# A nanobody against a ferritin-like protein

The target was a ferritin-like domain-containing protein from an Actinomycetota bacterium.

Target sequence: MSTAIQAALAGEYAAIYAYGRAGGRLTADQDVALLHLSVHRTVRDTLRQWLLDDDEQPAPPAAAYTLPGPVNSDRQARELLALVELRLIPLYTELIAEQFEEPQRRRRAVREVRDCALRAQSWGAPGQAFPWPTDLAAPSAPS

Starting nanobody, numbered sequentially along its chain: DVQLVESGGGLVQPGGSLRLSCAASESISSVILMAWYRQGPGEQRELVAVILNGGITVYADSVKGRFTISRDNAKNMVYLLMSNLRPEDTAVYYCNREGEPPWGQGTQVTVSS

Structure prediction before any mutation:
């Protein structure tokens, strides 16, 4: 059972959605957002392939996601992107533990933790005791 | 293989504080991710706090504002300062390096209600 891989995959779907919503609100750094979006798409595909390699069906993305607040300004867009990156960190940390017999997957997940943290900082997240938000992973209708 | 030895657990009253320590047998200065996990009675192991080599920290919602993770690379130590403890914090606490086995024995924290 690859529960942590499915959870990380769901988190990547939510991140891809968030980048699509935030991109139109940024006043600068649209190229950075597109780069980060492309990274999340690559990671999504990697996680899907891991599930297929394990003879499991990747769960599909939801049609849309409930955002934790409005995305009507550059500041709100940056806050959303920082939050979505921080949200992924515990998912990849659990993936490391679940996949203990898969050293290449563990090493990839460690890299994802670091990269999510760096991307969160680039969007303005503080480098300190930031609470883990859980609301970005929830699919919206239909539930 | 890196050995990690947790210590500092014990019995404490609600509202109390404890400082957990994790001694590593090898240098942790190049280790990207150090973490504390916990496992309560009949529960699965859950993430508590993460600290990256660059100093970024992340905490589970259940411990935010109450726990502080830190690392001392020169001494090969990782710490978890726990304050305002609650009965639901009762668990065996494990230090871990990048999710890699083996896991140590952990240190028991019991918060009596």
């Amino acid at each position: 059972m690859s529960t942590a891989i499915q959870a990380a995959l769901a988190g990547e779907y939510a991140a891809i959605y968030a980048y699509g919503r935030a991109g139109g609100r940024l006043t600068a750094d649209q190229d950075v957002a597109l780069l980060h979006l492309s990274v999340h798409r690559t990671v999504r595909d990697t996680l899907r392939q891991w599930l297929l390699d394990d003879d499991e069906q990747p769960a599909p993305p939801a049609a849309a996601y409930t955002l934790p607040g409005p995305v009507n300004s550059d500041r709100q867009a940056r806050e959303l992107l920082a939050l979505v990156e921080l949200r992924l960190i515990p998912l990849y940390t659990e993936l490391i533990a679940e996949q203990f017999e898969e050293p290449q997957r563990r090493r990839r997940a460690v890299r994802e933790v670091r990269d999510c943290a760096l991307r969160a900082q680039s969007w303005g997240a503080p480098g300190q005791a930031f609470p883990w938000p859980t609301d970005l992973a929830a699919p919206s209708a239909p539930s | 293989d890196v050995q990690l030895v947790e210590s500092g657990g014990g019995l404490v009253q609600p509202g109390g504080s404890l400082r957990l320590s994790c001694a590593a047998s090898e240098s942790i200065s190049s280790v990207i991710l150090m973490a504390w996990y916990r496992q309560g009675p009949g529960e699965q192991r859950e993430l508590v706090a993460v600290i990256l080599n660059g100093g970024i920290t992340v905490y589970a919602d259940s411990v935010k504002g109450r726990f502080t993770i830190s690392r001392d690379n020169a001494k090969n130590m990782v710490y978890l300062l726990m304050s305002n403890l609650r009965p639901e914090d009762t668990a065996v606490y494990y230090c871990n390096r990048e999710g890699e086995p083996p896991w140590g024995q952990g240190t028991q924290v019991t918060v009596s209600s």

All structures and binding effects described here were computed, and none was measured in a laboratory.

## The three binding loops

In the first trial, Ser29Ala + Glu98Gly loosened the predicted hold relative to the starting nanobody, which served as the template. The substitutions removed a hydroxyl from the binder's CDR1 loop and an acidic side chain from CDR3. Neither template nor variant had a reliable placement on the target, so no contact could explain the difference.

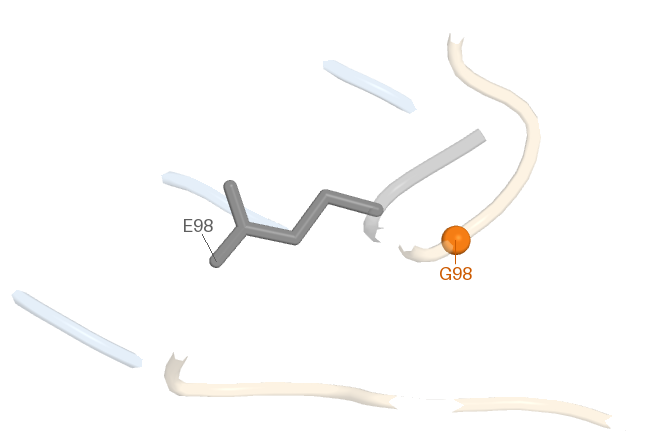
Glu98Gly, with the template overlaid on the variant's pose and no target residue near enough to draw; close-ups show old side chains in gray, new ones in orange and target residues in blue. These views use one predicted model apiece and draw its polar contacts as dashes; the text goes by what most predictions agree on, which may be fewer bonds.

With Tyr59Asn + Glu98Ile, predicted binding deteriorated against the template. An aromatic ring in CDR2 became a small amide, and the CDR3 acid became a branched hydrocarbon. The binder's position remained uncertain.

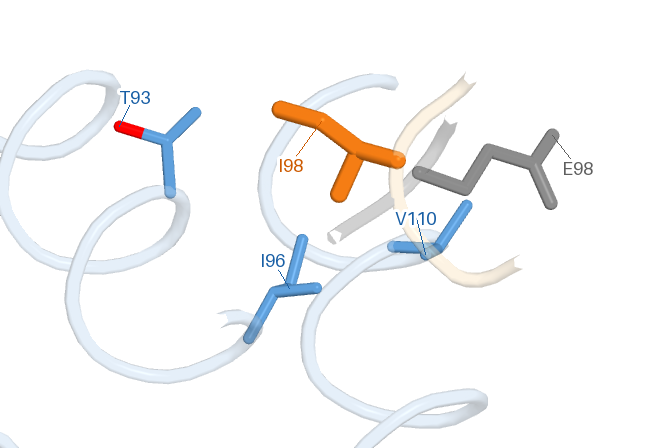
Glu98Ile beside target Thr93, Ile96 and Val110.

The template was next altered by Leu33Pro + Val58Ser, and its modelled grip weakened. Proline restricted the CDR1 backbone, while serine made a nonpolar CDR2 position polar. Either might have been costly, but no dependable complex emerged to distinguish them.

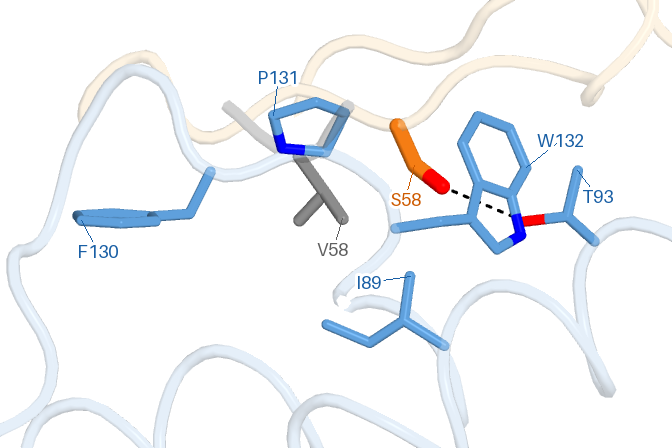
Val58Ser near target Ile89, Thr93, Phe130 and Trp132.

Variant Leu52Tyr + Gly99Met was predicted to be a poorer binder than the template. Both substitutions added bulk, in CDR2 and CDR3 respectively, without establishing a clear binding mode.

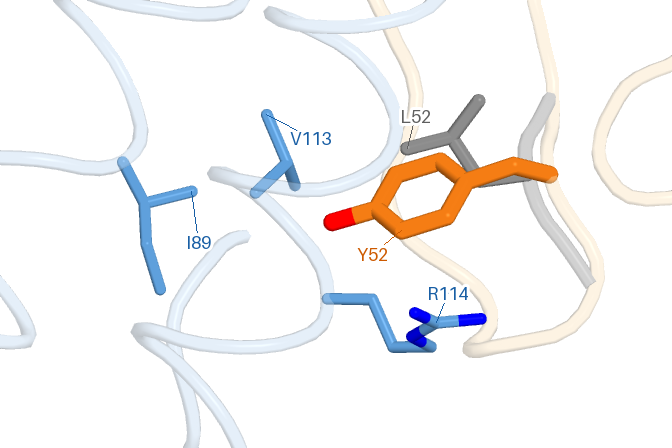
Leu52Tyr near target Ile89, Val113 and Arg114, with the template overlaid on the variant's pose.

## CDR2 and its neighbouring loops

Val50Phe + Tyr59Trp left the predicted hold about where it was. Both placed larger aromatic side chains in CDR2. Since the binder still had no settled position, this said little about whether a formed interface could accommodate them.

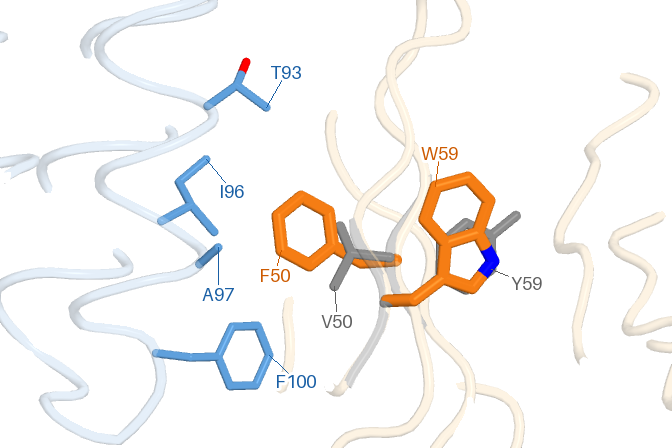
Val50Phe + Tyr59Trp with target Thr93, Ile96, Ala97 and Phe100, the template overlaid on the variant's pose.

With Leu52Ala + Thr57Ser, computed binding fell below the template's. Both CDR2 side chains were trimmed, leaving less nonpolar surface to bury, although no trustworthy contacts linked that loss to the outcome.

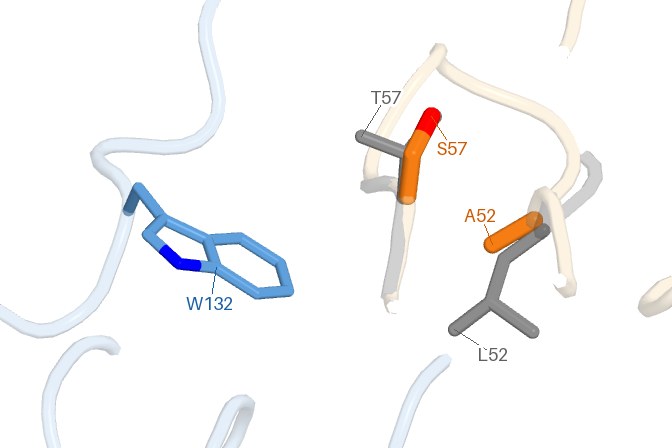
Leu52Ala + Thr57Ser with target Trp132, the template overlaid on the variant's pose.

Another trial introduced Leu33Ile + Val58Ala, and the predicted grip slackened. The CDR1 substitution moved a branch point closer to the backbone, and the CDR2 substitution shortened a side chain. The docking stayed unresolved.

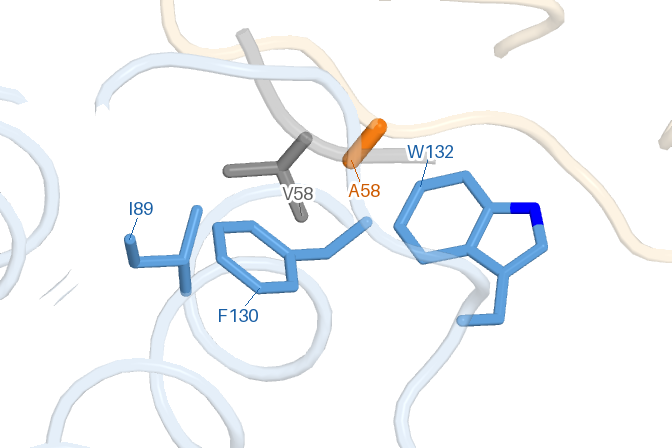
Val58Ala near target Ile89, Phe130 and Trp132.

Variant Leu52Tyr + Glu98Met was modelled as a weaker binder than the template. Here the CDR2 tyrosine accompanied a flexible, uncharged replacement for the CDR3 acid. Again, no credible interface was available to explain the decline.

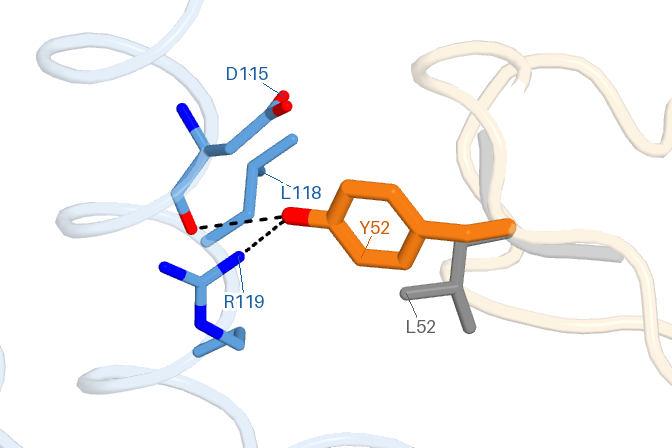
Leu52Tyr near target Asp115, Leu118 and Arg119, with the template overlaid on the variant's pose.

Ile32Tyr + Leu52Tyr made the expected hold looser than the template's. Aromatic rings replaced aliphatic side chains in CDR1 and CDR2, and the placement remained doubtful. Tyr52 had now appeared in three poorer variants, suggesting that it was unhelpful, though it was never tested alone.

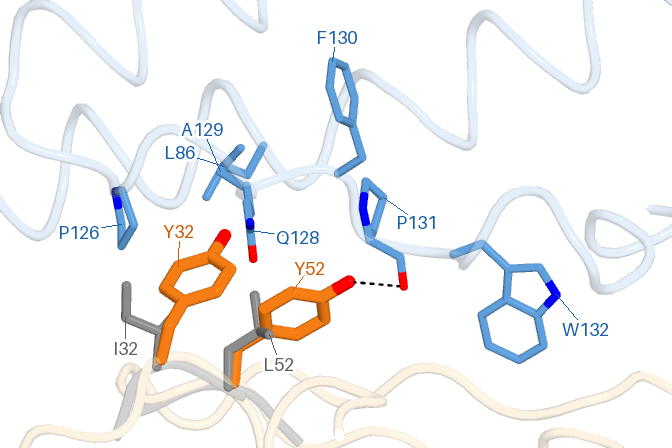
Ile32Tyr + Leu52Tyr with target Leu86, Pro126, Phe130 and Trp132, the template overlaid on the variant's pose.

## The CDR2 and CDR3 surface

With Ile56Glu + Glu100Gln, predicted binding declined from the template's level. The pair added a negative charge to CDR2 and removed one from CDR3. This redistribution produced no well-defined complex.

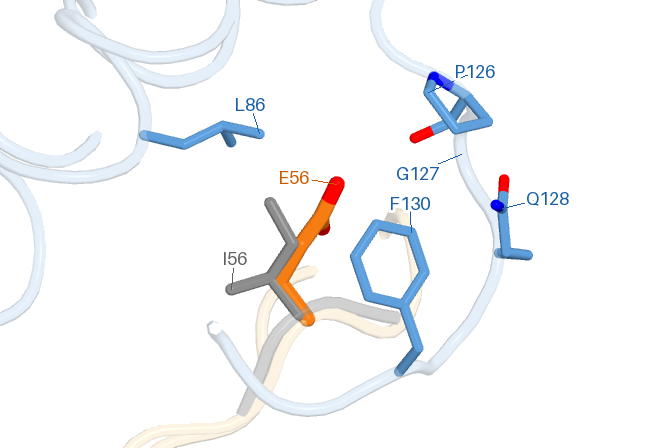
Ile56Glu near target Leu86, Pro126, Gly127 and Phe130, with the template overlaid on the variant's pose.

The template was then changed by Val58Ala + Pro101Ile, which loosened its computed grip. CDR2 lost some bulk and CDR3 lost a proline's backbone constraint. Every variant that shrank Val58 had fared worse, but other substitutions and uncertain poses obscured the cause.

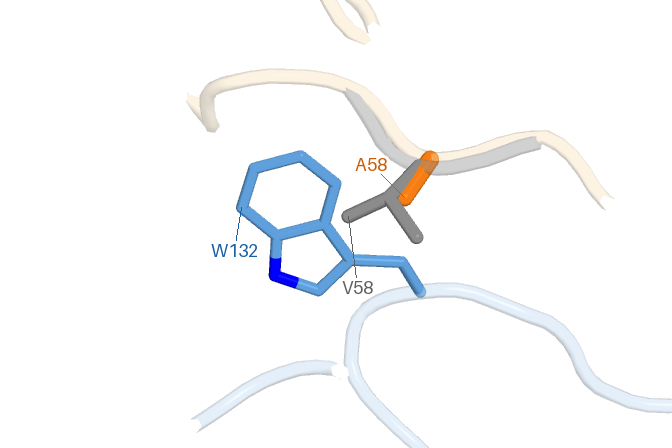
Val58Ala with target Trp132, the template overlaid on the variant's pose.

Variant Leu52Gly + Glu98Asp was a compromised binder in the predictions. It removed a CDR2 side chain entirely and shortened the CDR3 acid while keeping its charge. There was still no reliable pose to interpret.

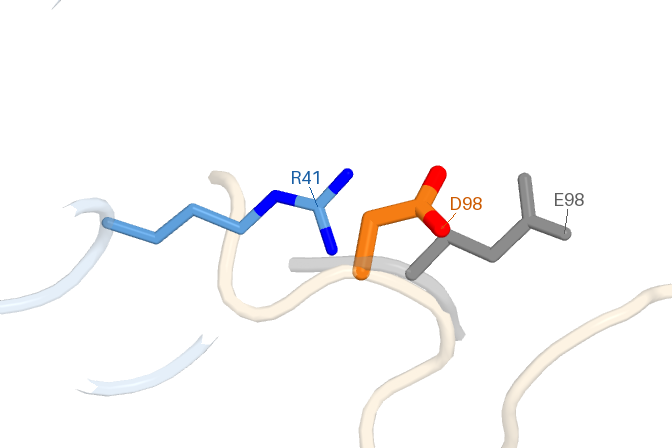
Glu98Asp near target Arg41, with the template overlaid on the variant's pose.

Leu52Val + Glu100Tyr tightened the predicted hold greatly, and this variant became the template. A defined interface appeared where none had been discernible. In CDR2, Val52 nestled against target Ile89, Val113 and Ala117, a nonpolar helical patch plausibly suited to a compact, branched side chain. In CDR3, Tyr100 both lay against target Arg106 and hydrogen-bonded to it, as a ring bearing a hydroxyl can. Because the substitutions arrived together, neither could be credited alone.

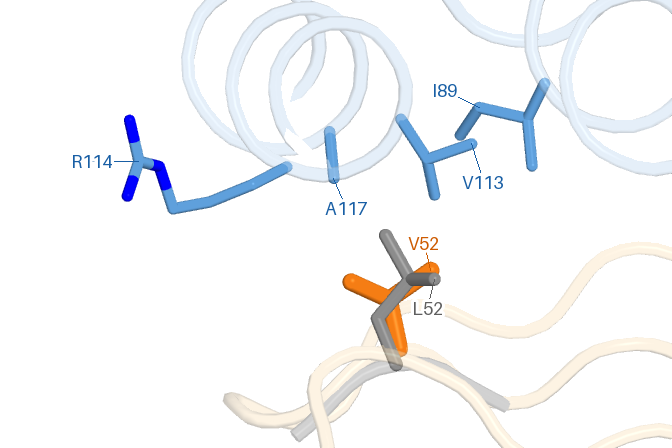
Leu52Val among target Ile89, Val113, Arg114 and Ala117, with the template overlaid on the variant's pose.

With Val50Glu + Tyr100Gly, predicted binding deteriorated sharply against the new template, and the defined pose vanished. Binder Val50 in CDR2 had rested on target Thr93, where a charged glutamate would probably be costly to bury. Glycine, meanwhile, offered nothing to replace the tyrosine's packing and hydrogen bond with target Arg106.

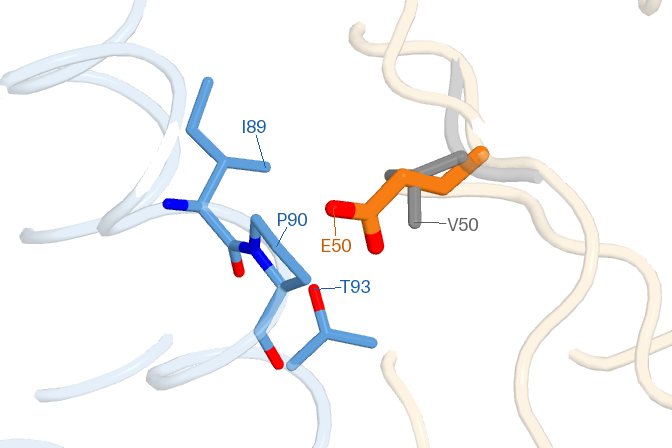
Val50Glu near target Ile89, Pro90 and Thr93, with the variant overlaid on the template's pose.

## CDR3 and the target helices

The binder's CDR3 was altered by Glu98Asp + Tyr100Asp, and its modelled grip became far weaker. Glu98 had leaned on target Val110 and Tyr100 had engaged target Arg106, but the variant could no longer be placed reliably. Although aspartate can pair with arginine, two short acids apparently could not replace the lost packing surface.

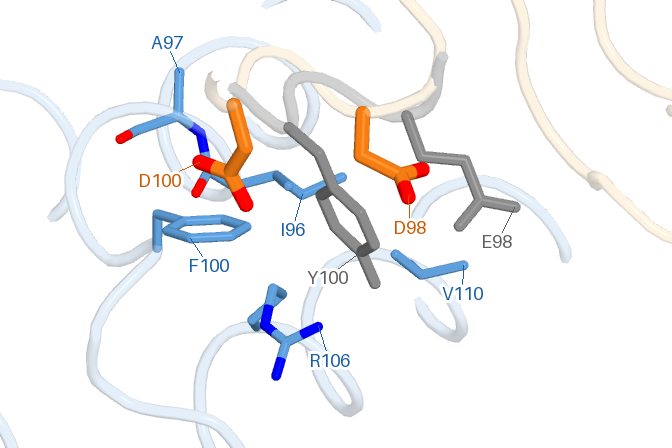
Glu98Asp + Tyr100Asp with target Ile96, Ala97, Phe100, Arg106 and Val110, the variant overlaid on the template's pose.

Variant Glu98Gly + Pro101Asn was predicted to be an improved binder and became the template, retaining Val52 and Tyr100. The pose shifted. Where Glu98 had touched target Val110, Gly98 made a backbone-to-backbone hydrogen bond with target Ala97. Pro101 had rested on target Phe100, whereas Asn101 made no persistent contact. Elsewhere, binder Gly99 gained a backbone hydrogen bond to target Arg106, and binder Val58 gained packing against target Leu86.

Removing a side chain and a proline ring may have let CDR3 settle with its backbone against the target. Glu98Gly had also featured in the weaker first variant, so any benefit probably depended on the surrounding sequence.

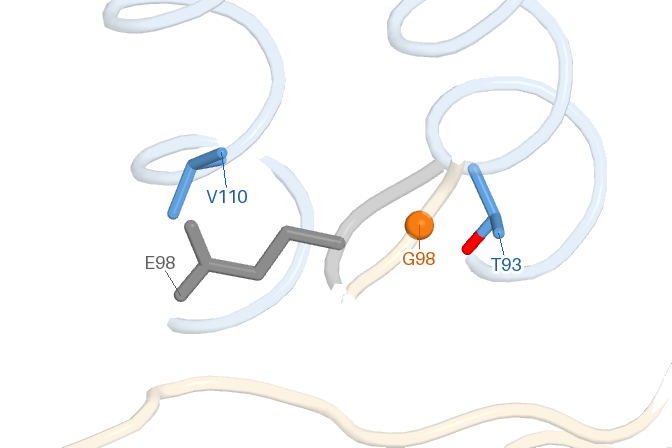
Glu98Gly beside target Thr93 and Val110.

## Binder position 100 and CDR2

Thr57Asn + Tyr100Ser left the predicted hold much looser than the template's. In CDR2, Thr57 had hydrogen-bonded to the backbone of target Gly127, but Asn57 only grazed target Gln128 and Ala129. Tyr100, which in this template lay against target Ile96, Arg106 and Val110, gave way to a serine that scarcely reached Ile96 and Arg106. The Val58 contact with target Leu86 and the Gly99 bond to Arg106 also disappeared. A hydroxyl without the ring seemed insufficient, though Asn57 may have shared the responsibility.

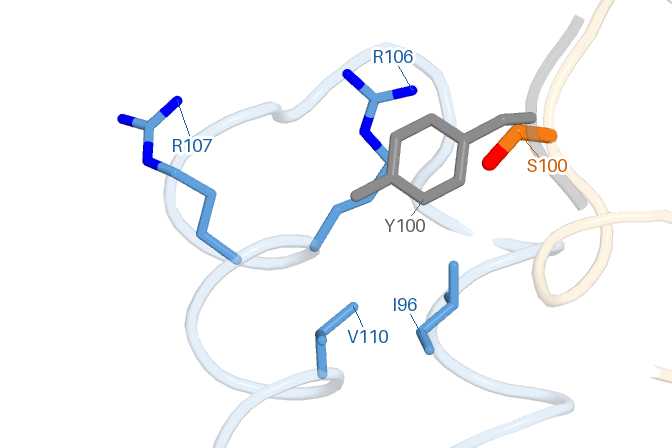
Tyr100Ser among target Ile96, Arg106, Arg107 and Val110.

With Gly54Phe + Tyr100Arg, computed binding fell far below the template's. In CDR2, Gly54's backbone hydrogen bond to target Gln121 was exchanged for Phe54 packing on target Leu118. In place of the tyrosine's packing, Arg100 brought a positive charge close to target Arg106, probably causing repulsion. Binder Val52 also lost contact with target Val113, and binder Ile56 with target Leu86 and Gln121, suggesting a disturbance well beyond CDR3.

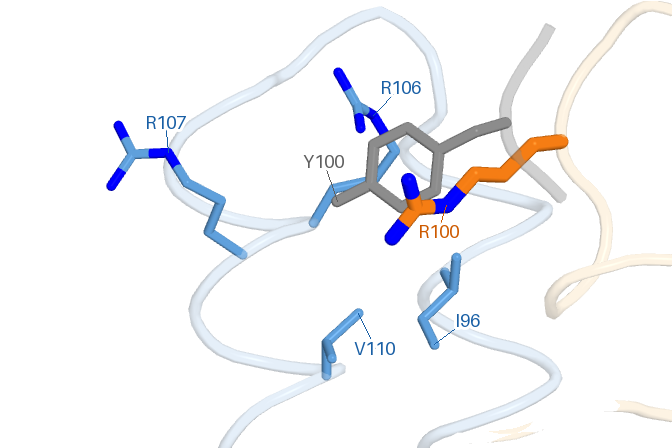
Tyr100Arg among target Ile96, Arg106, Arg107 and Val110.

## The interface as a whole

The best design carried Leu52Val + Glu98Gly + Glu100Tyr + Pro101Asn. It was predicted to bind far better than the starting nanobody, with a confidently modelled interface.

Final sequence: DVQLVESGGGLVQPGGSLRLSCAASESISSVILMAWYRQGPGEQRELVAVIVNGGITVYADSVKGRFTISRDNAKNMVYLLMSNLRPEDTAVYYCNRGGYNPWGQGTQVTVSS

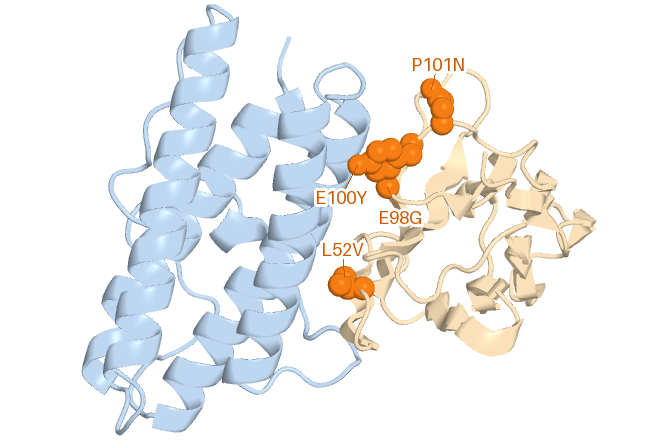
The whole final complex, with the target in pale blue, the binder in pale orange and side chains that differ from the start as orange spheres.

The predictions favored aliphatic side chains across the target's helical face. In CDR2, binder Val50 covered target Ile89 and Thr93; Val52 met Ile89, Val113 and Ala117; Ile56 met Leu86, Ala117 and Gln121; and Val58 met Leu86, Ile89 and Pro90. In CDR1, Ile32 lay on target Val110 and Arg114, and Leu33 on Thr93 and Val113. Framework Leu47 added packing against target Pro90, Thr93 and Glu94.

Around this core, the models favored a tyrosine at binder position 100, against target Ile96, Arg106 and Val110, together with hydrogen bonds involving backbone. Binder glycines 54, 98 and 99 bonded to target Gln121, Ala97 and Arg106 respectively, while binder Thr57 and framework Lys64 reached the target's loop backbone at Gly127 and Phe130.

The predictions disfavored small or charged replacements for binder Tyr100, and variants with an acid at position 50, asparagine at 57 or phenylalanine at 54. Since every substitution was tested with a partner, these preferences remained inferences. Overall, they pointed to compact nonpolar side chains on the helices, an aromatic ring beside target Arg106, and glycine where the binder's backbone approached the target.